The target was General stress protein 14 from Flavobacteriales.

Target sequence: MKKTLVVFAHPYLEHSTSNVELINFYVRHQHFTLRDLYEEYPDFHIAAFRERKRLQQYDRFIFQFPIIWFGIPPLLKLWIDEVFDRNWIKEGENNPLENKEVYIVVTTGGKERSFSKEGTYKYTIDELISSLVVSLNVFNANIKDITVVYEANKLSKKEIILQKKKFVETLNQ

Starting minibinder: MRPFSPEINRIIVKRLLRRAYPPGSPAYEALLAEGLRARSVRELRRFLRENFPGEAARLARRYVRLFYD

Predicted starting complex, target first:
């Protein structure tokens, strides 16, 4: 079982039953560590050296967040800006992301059809988070899956549990 | 009803406290320490009732339902 760090960034957790269902899974299983950025850094002062040291301890990463104004949350962006070190690509440097499995879980209140060339927003979720994807690829992370939970505020309890089960099955592949 | 988790207790207490107190303030730290002593959902509910009245009570109950329902 891979030791997993969940980098979680949601400013308003009380509005997301989908995110809470996954958090319940993570905190109740011994191979997951939840890193709730909005609770750890409410003043937006990232302790970058400590975060970099933390990344070295894990074999797998989950980035979990809502889309906020069609992008990743501002604190997650700041965390990346402060923590990801351009020196990691240099020969002889310890790159904590190299060949590590990465999963991305994105929630949105919007409809899947809206996030398409034919839809209102013209861009897919994958395209809207491409800066995160590119950043991970620069450090040779192994992005295994990008899961998007559409209409997250409208899902029934059964649908939320099913989506959690599907995501967990993906982790076990 | 899901079993009590100290980590979930911490998440709920911290999320509620930051709505009322600056993180790191003496009031925040004292109430966090008190809230983290809860060892059951019943004790957590009592702590929340005693310390988050009014509008905050609805949010406190919502967090408990979201995590433990």
């Amino acid at each position: 079982m891979k030791k997993t760090l969940v980098v979680f960034a949601h400013p308003y957790l009380e509005h997301s039953t989908s995110n809470v269902e996954l958090i319940n899974f993570y905190v109740r299983h011994q191979h997951f560590t939840l890193r709730d950025l909005y609770e750890e850094y409410p003043d937006f002062h990232i302790a970058a050296f400590r975060e970099r040291k933390r990344l070295q301890q894990y074999d797998r990463f989950i980035f979990q967040f809502p889309i906020i104004w069609f992008g990743i949350p501002p604190l997650l962006k700041l965390w990346i800006d402060e923590v990801f070190d351009r020196n990691w690509i240099k020969e002889g440097e310890n790159n904590p992301l190299e060949n590590k499995e990465v999963y991305i879980v994105v929630t949105t209140g919007g409809k899947e059809r809206s996030f398409s060339k034919e839809g209102t927003y013209k861009y897919t979720i994958d395209e809207l988070i491409s800066s995160l994807v590119v950043s991970l690829n620069v450090f040779n992370a192994n992005i295994k899956d990008i899961t998007v939970v559409y209409e997250a505020n409208k899902l029934s309890k059964k649908e939320i549990i099913l989506q959690k089960k599907k995501f967990v099955e993906t982790l076990n592949q | 009803m899901r079993p009590f988790s100290p980590e979930i207790n911490r998440i709920i207490v911290k999320r509620l406290l930051r709505r009322a107190y600056p993180p790191g303030s003496p009031a925040y730290e004292a109430l966090l320490a008190e809230g983290l002593r809860a060892r059951s959902v019943r004790e957590l509910r009592r702590f929340l009732r005693e310390n988050f009245p009014g509008e905050a009570a609805r949010l406190a109950r919502r967090y408990v339902r979201l995590f433990y329902d």

All structures and binding effects below came from computation, not from measurement.

## Mutant 1: F67->H + D69->E

Evaluated F67->H + D69->E. This binder was predicted to bind more weakly than the running best, the starting design. In binder helix 4, F67 had rested against target L13, V20 and I23 and made a backbone hydrogen bond to N24, while the binder's terminal D69 only grazed target K157. The mutant could not be placed reliably. Polar histidine probably suited the hydrophobic patch poorly, though the two mutations were not separated. Neither was kept.

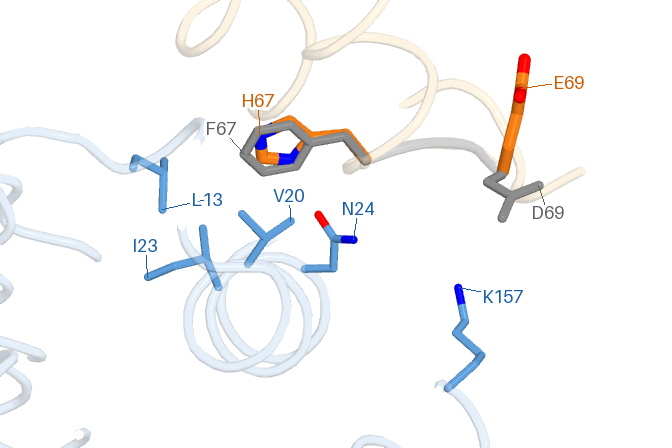
F67->H + D69->E near target L13, V20, I23, N24 and K157, with old side chains in gray, new ones in orange and target residues in blue. In every panel, a dashed line is a polar contact in that particular model; the text counts only contacts that most of the models share.

## Mutant 2: E7->P + R19->V

What E7->P + R19->V did, basically, was leave predicted binding as it was. Both positions lay in binder helix 1. Proline leaned on target V27 as glutamate had, while valine gave up the arginine's salt bridge to target E14. That bridge seemed dispensable, unless the proline offset its loss. The starting design stayed.

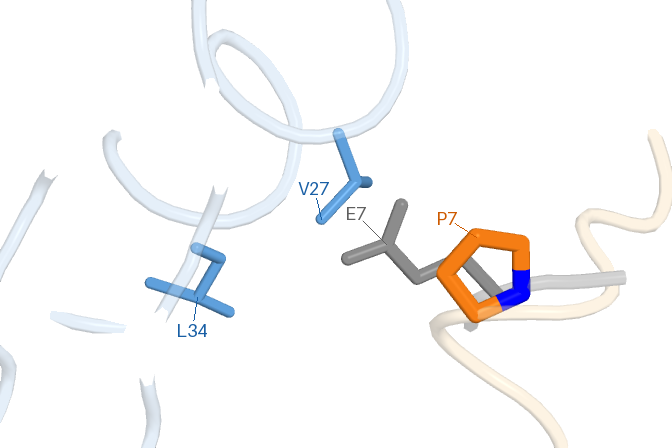
E7->P beside target V27 and L34.

## Mutant 3: R19->Y + L59->F

For the R19->Y + L59->F mutant, expected binding was on par with the running best's. Binder Y19 replaced the salt bridge to target E14 with a hydrogen bond. In helix 4, binder L59 had also touched that glutamate, but F59 found no lasting partner. The bridge from binder K14 to target E40 disappeared too. These contacts appeared to tolerate change, but the mutations brought no gain and were dropped.

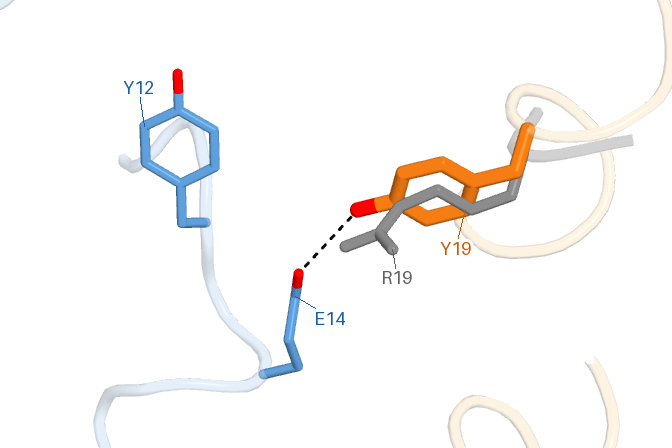
R19->Y beside target Y12 and E14.

## Mutant 4: R18->E + Y68->R

Under R18->E + Y68->R, the interface was predicted to become much weaker. Binder R18, in helix 1, had hydrogen-bonded to the backbones of target P11 and Y38 and lain against the latter. Binder Y68, in helix 4, had only brushed target R28. No dependable binding geometry emerged. R18->E was the likelier cause, since glutamate cannot donate hydrogen bonds to backbone carbonyls and would add negative charge near an acidic stretch of the target. Both were discarded.

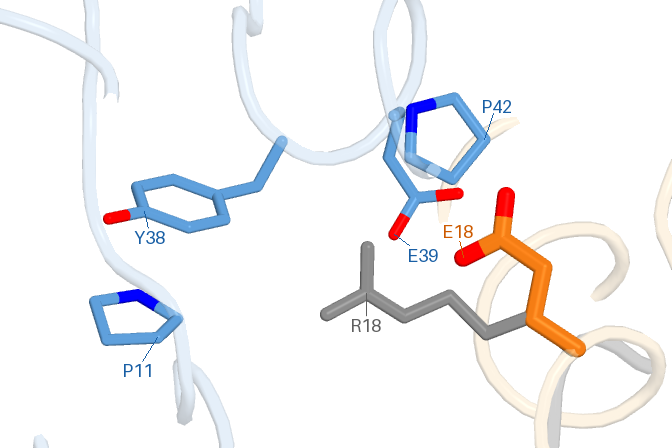
R18->E laid onto the earlier design's pose, with target P11, Y38, E39 and P42.

## Mutant 5: D69->L

Evaluated D69->L. In the model, this binder bound about as strongly as the running best. The terminal leucine skimmed target K157 just as aspartate had, and binder P3 lost its packing against target R28. The side-chain charge at this end of the binder apparently mattered little. The mutation was not retained.

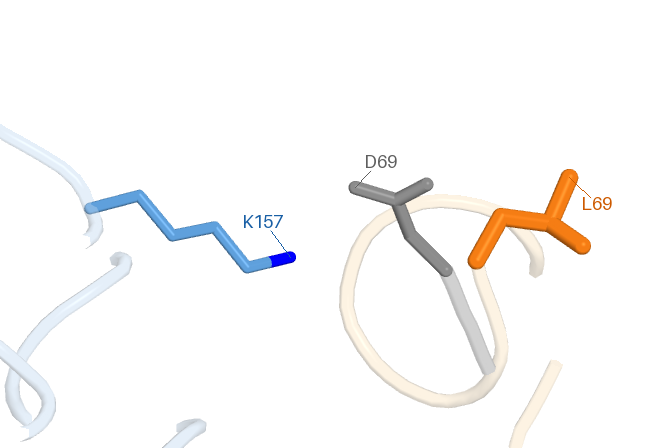
D69->L beside target K157.

## Mutant 6: R15->H

What R15->H did was boost predicted binding by a large margin. In helix 1, binder R15 had formed a salt bridge with target D36, hydrogen-bonded to the backbone of H10 and touched L13. Histidine kept the L13 contact, hydrogen-bonded to D36 and nestled against target D36, Y38 and E39.

Nearby, binder R18 gained packing with target P11 and P42, and binder R19 with target Y12. The bridge from binder K14 to target E40 was lost, as was the bond from binder R18 to the target Y38 backbone. The compact ring plausibly let the helix sit more snugly while still giving the aspartate a polar partner. This mutant became the running best.

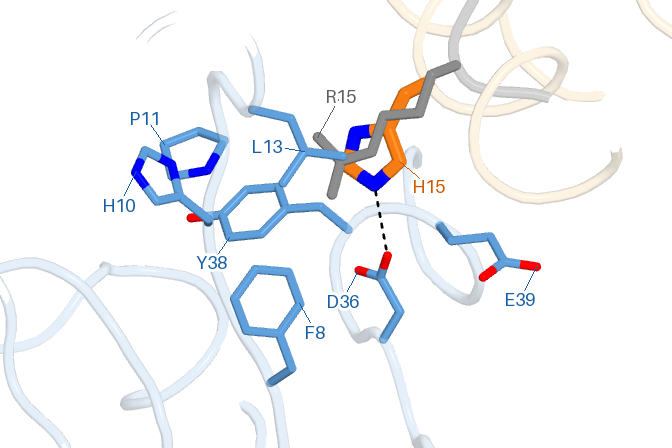
R15->H among target H10, L13, D36, Y38 and E39.

## Mutant 7: I8->N

For the I8->N mutant, binding was expected to be far weaker than the running best's. Binder I8, in helix 1, had made a hydrophobic contact with target V27. With asparagine there, the binder's placement became uncertain. Burying an amide against valine would cost it hydrogen bonds to water, which may explain why a modest-looking contact mattered so much. I8 stayed.

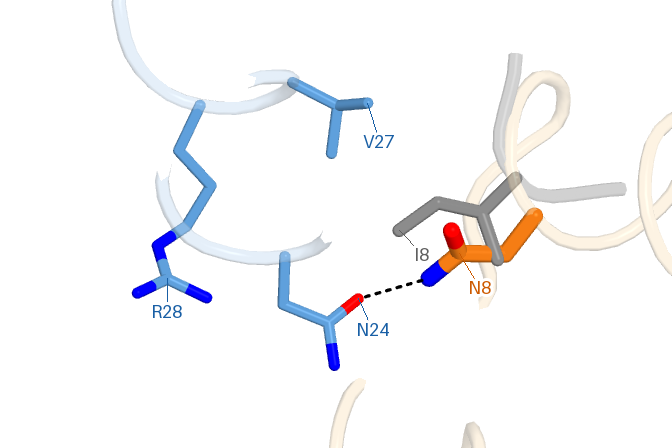
I8->N near target N24, V27 and R28.

## Mutant 8: R19->K + L66->V

Under R19->K + L66->V, the modelled interface became much weaker. Binder K19 preserved the salt bridge to target E14 but lost the contact with Y12. In helix 4, binder L66 had spanned target E14, T17 and V20, whereas the shorter valine reached only T17. Binder R2, R18 and P23 also lost some packing, although binder R62 picked up the target's H15. Position 19 had tolerated replacements in the starting design, so L66->V was the stronger suspect, but it was not tested alone. Neither was carried forward.

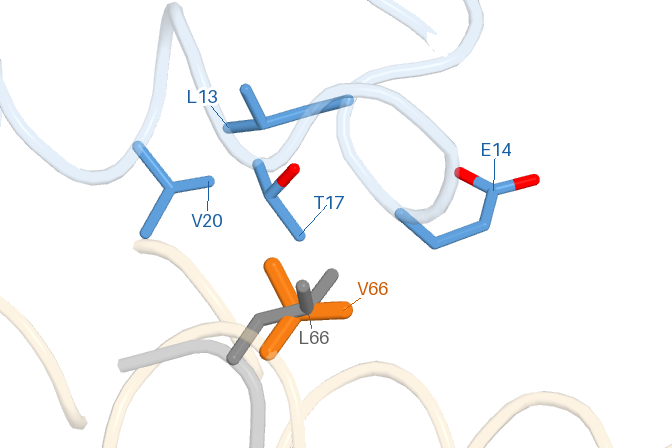
L66->V near target L13, E14, T17 and V20.

## Mutant 9: E7->K + A30->S

Evaluated E7->K + A30->S. This binder was computed to bind more strongly than the running best. Binder K7 held on to target V27, reached L34 and formed a salt bridge with E39, whose backbone also gained a hydrogen bond from binder K14. Position 30, in binder helix 2, had no consistent target contact before or after. The contacts pointed to lysine, whose long stem and positive tip suit a spot where hydrophobic and acidic residues meet, but a contribution from serine could not be excluded. Both joined R15->H in the running best.

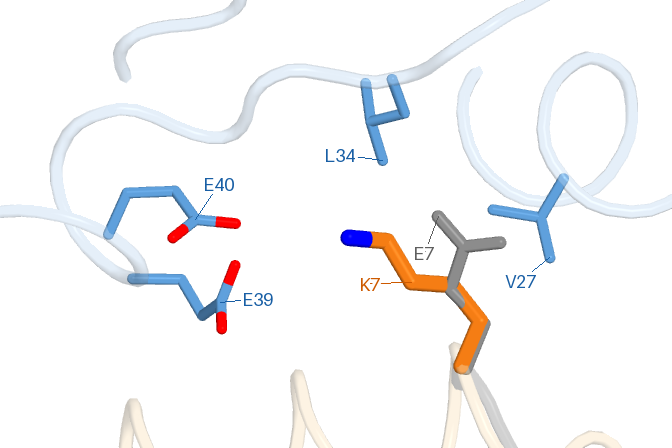
E7->K near target V27, L34, E39 and E40.

## Mutant 10: L59->M + F67->Y

What L59->M + F67->Y did was sharply reduce predicted binding. Binder M59 still lay against target E14. Binder Y67 retained the contacts with target V20, I23 and N24, but left L13 and hydrogen-bonded to the target's H15. In helix 1, binder I8, H15 and R19 gained contacts, while binder K7 lost target L34 and its bridge to E39, and binder R10 stopped packing against that glutamate. Accommodating the added hydroxyl may have shifted the binder, though methionine's part remained unresolved. The pair was dropped.

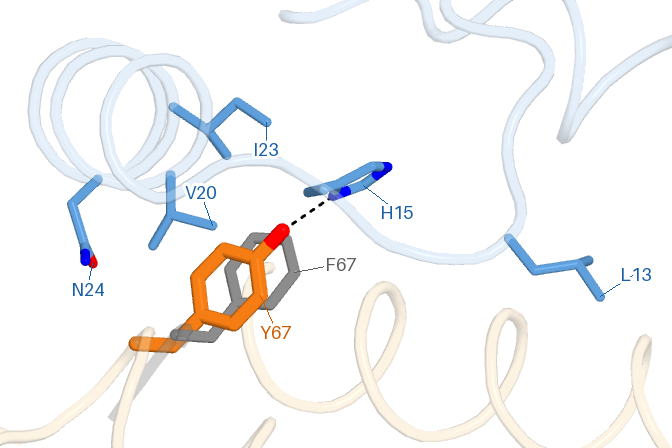
F67->Y among target L13, H15, V20, I23 and N24.

## Mutant 11: H15->Q

For the H15->Q mutant, expected binding fell far below the running best's. Binder H15 had fitted against target L13, D36 and E39, with a hydrogen bond to D36. The glutamine version yielded no trustworthy complex. Glutamine can also donate hydrogen bonds, so this result, alongside the one for arginine, suggested that the ring's shape mattered as well as its polarity. Histidine stayed.

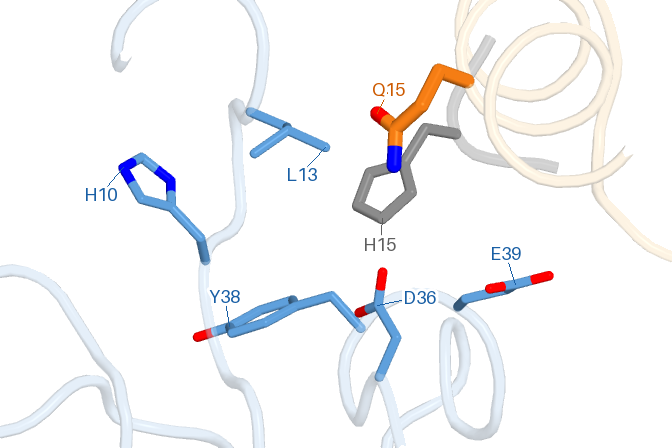
H15->Q among target H10, L13, D36, Y38 and E39.

## Mutant 12: I11->V + F67->V

Under I11->V + F67->V, the interface was predicted to weaken greatly. Binder I11, in helix 1, had sat just within reach of target L13, I23, L34, D36 and E39, while binder F67 covered target L13, V20 and I23. The mutant's position on the target was too uncertain to assign contacts. Both mutations removed hydrophobic bulk, probably leaving this surface underfilled, and their shares could not be told apart. Neither was kept.

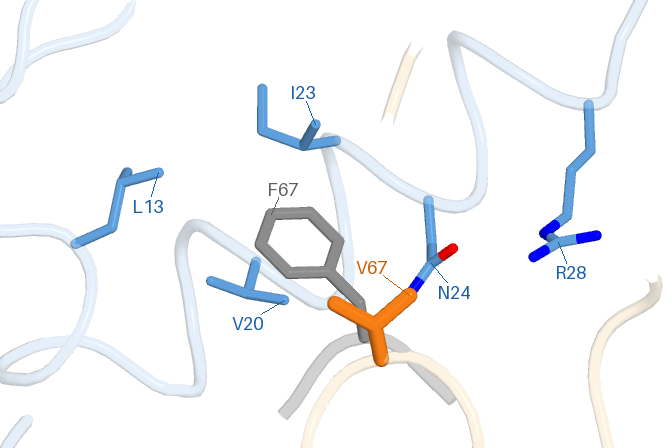
F67->V superimposed on the earlier design's pose, with target L13, V20, I23, N24 and R28.

## Mutant 13: I8->E + R10->Y

Evaluated I8->E + R10->Y. This binder was predicted to bind much more weakly than the running best. Binder I8 had touched target V27, and binder R10, also in helix 1, had formed salt bridges with target E39 and E40. No reliable bound arrangement was found. Either a charge at the hydrophobic contact or the loss of a positive partner for the glutamates could have been responsible, the former agreeing with I8->N. The running best was unchanged.

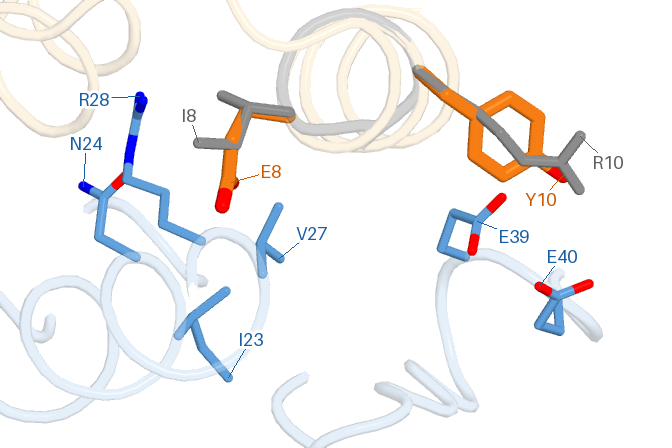
I8->E + R10->Y laid onto the earlier design's pose, with target residues including V27, E39 and E40.

## Mutant 14: P3->Q + K14->H

What P3->Q + K14->H did was boost computed binding. In the binder's opening loop, Q3 kept proline's backbone hydrogen bond to target R28. In helix 1, binder H14 stayed against target E39 but gave up lysine's salt bridge and hydrogen bond to it. Binder I11 now pressed on that glutamate too, and binder Y63 gained a hydrogen bond to the target E14 backbone, while binder R10, H15 and R18 lost some packing. These exchanges did not clearly explain the gain or single out either mutation. Both entered the running best.

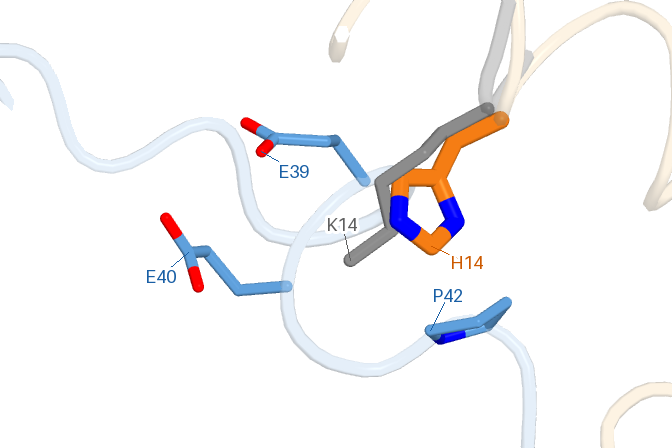
K14->H near target E39, E40 and P42.

## Mutant 15: I8->N

For I8->N on this updated background, binding was expected to be far weaker than the running best's. Binder I8 had still rested on target V27, and asparagine again left the binder without a convincing placement. The intervening mutations had apparently not relieved the need for a hydrophobic side chain here. I8 was retained.

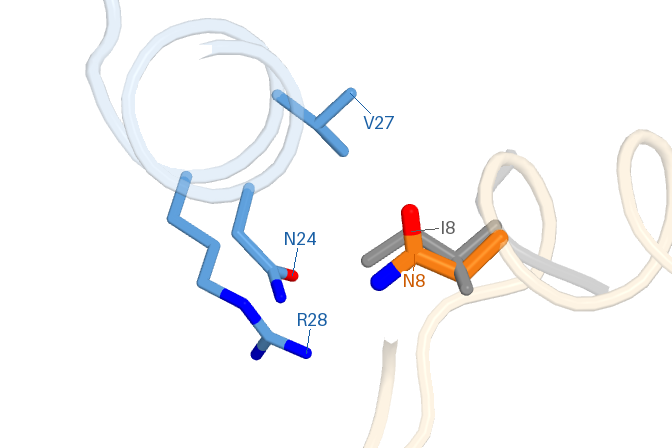
I8->N superimposed on the earlier design's pose, with target N24, V27 and R28.

## The overall best

The best design carried P3->Q + E7->K + K14->H + R15->H + A30->S. It was predicted to bind far more strongly than the starting design, with a confidently modelled interface.

Final sequence: MRQFSPKINRIIVHHLLRRAYPPGSPAYESLLAEGLRARSVRELRRFLRENFPGEAARLARRYVRLFYD

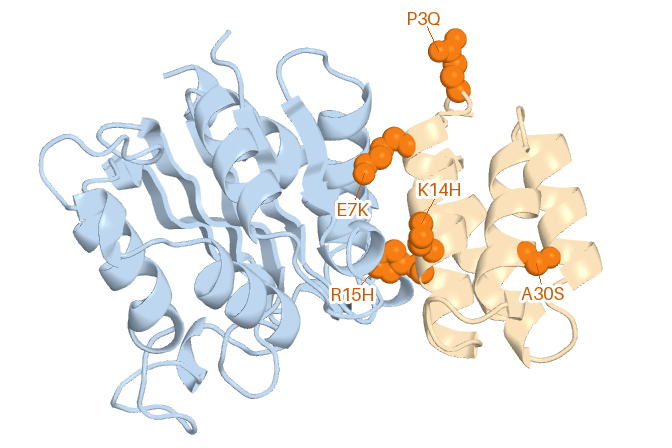
The whole final complex, with the target in pale blue, the binder in pale orange and side chains that differ from the start as orange spheres.

## What the predictions favored

Binder helices 1 and 4 carried most of the interface. In helix 1, the predictions favored histidine at position 15, against target L13 and D36, and hydrophobic isoleucine at position 8, against target V27. Single mutations supported both.

The other preferences were inferred from paired mutations. They included positive side chains at binder positions 7 and 10 facing target E39 and E40, and arginine at 18 to hydrogen-bond to the target backbone at P11. More positive charge was not always favored, since K14->H was part of an improvement. In helix 4, large nonpolar L66 and F67 suited the target surface around L13, T17, V20 and I23. Binder positions 19, 59 and 69 accepted some replacements without benefit.

The predictions argued against arginine or glutamine at binder position 15, polar or acidic residues at 8, and probably also negative charge at 18, a shorter side chain at 66, and a smaller or more polar one at 67.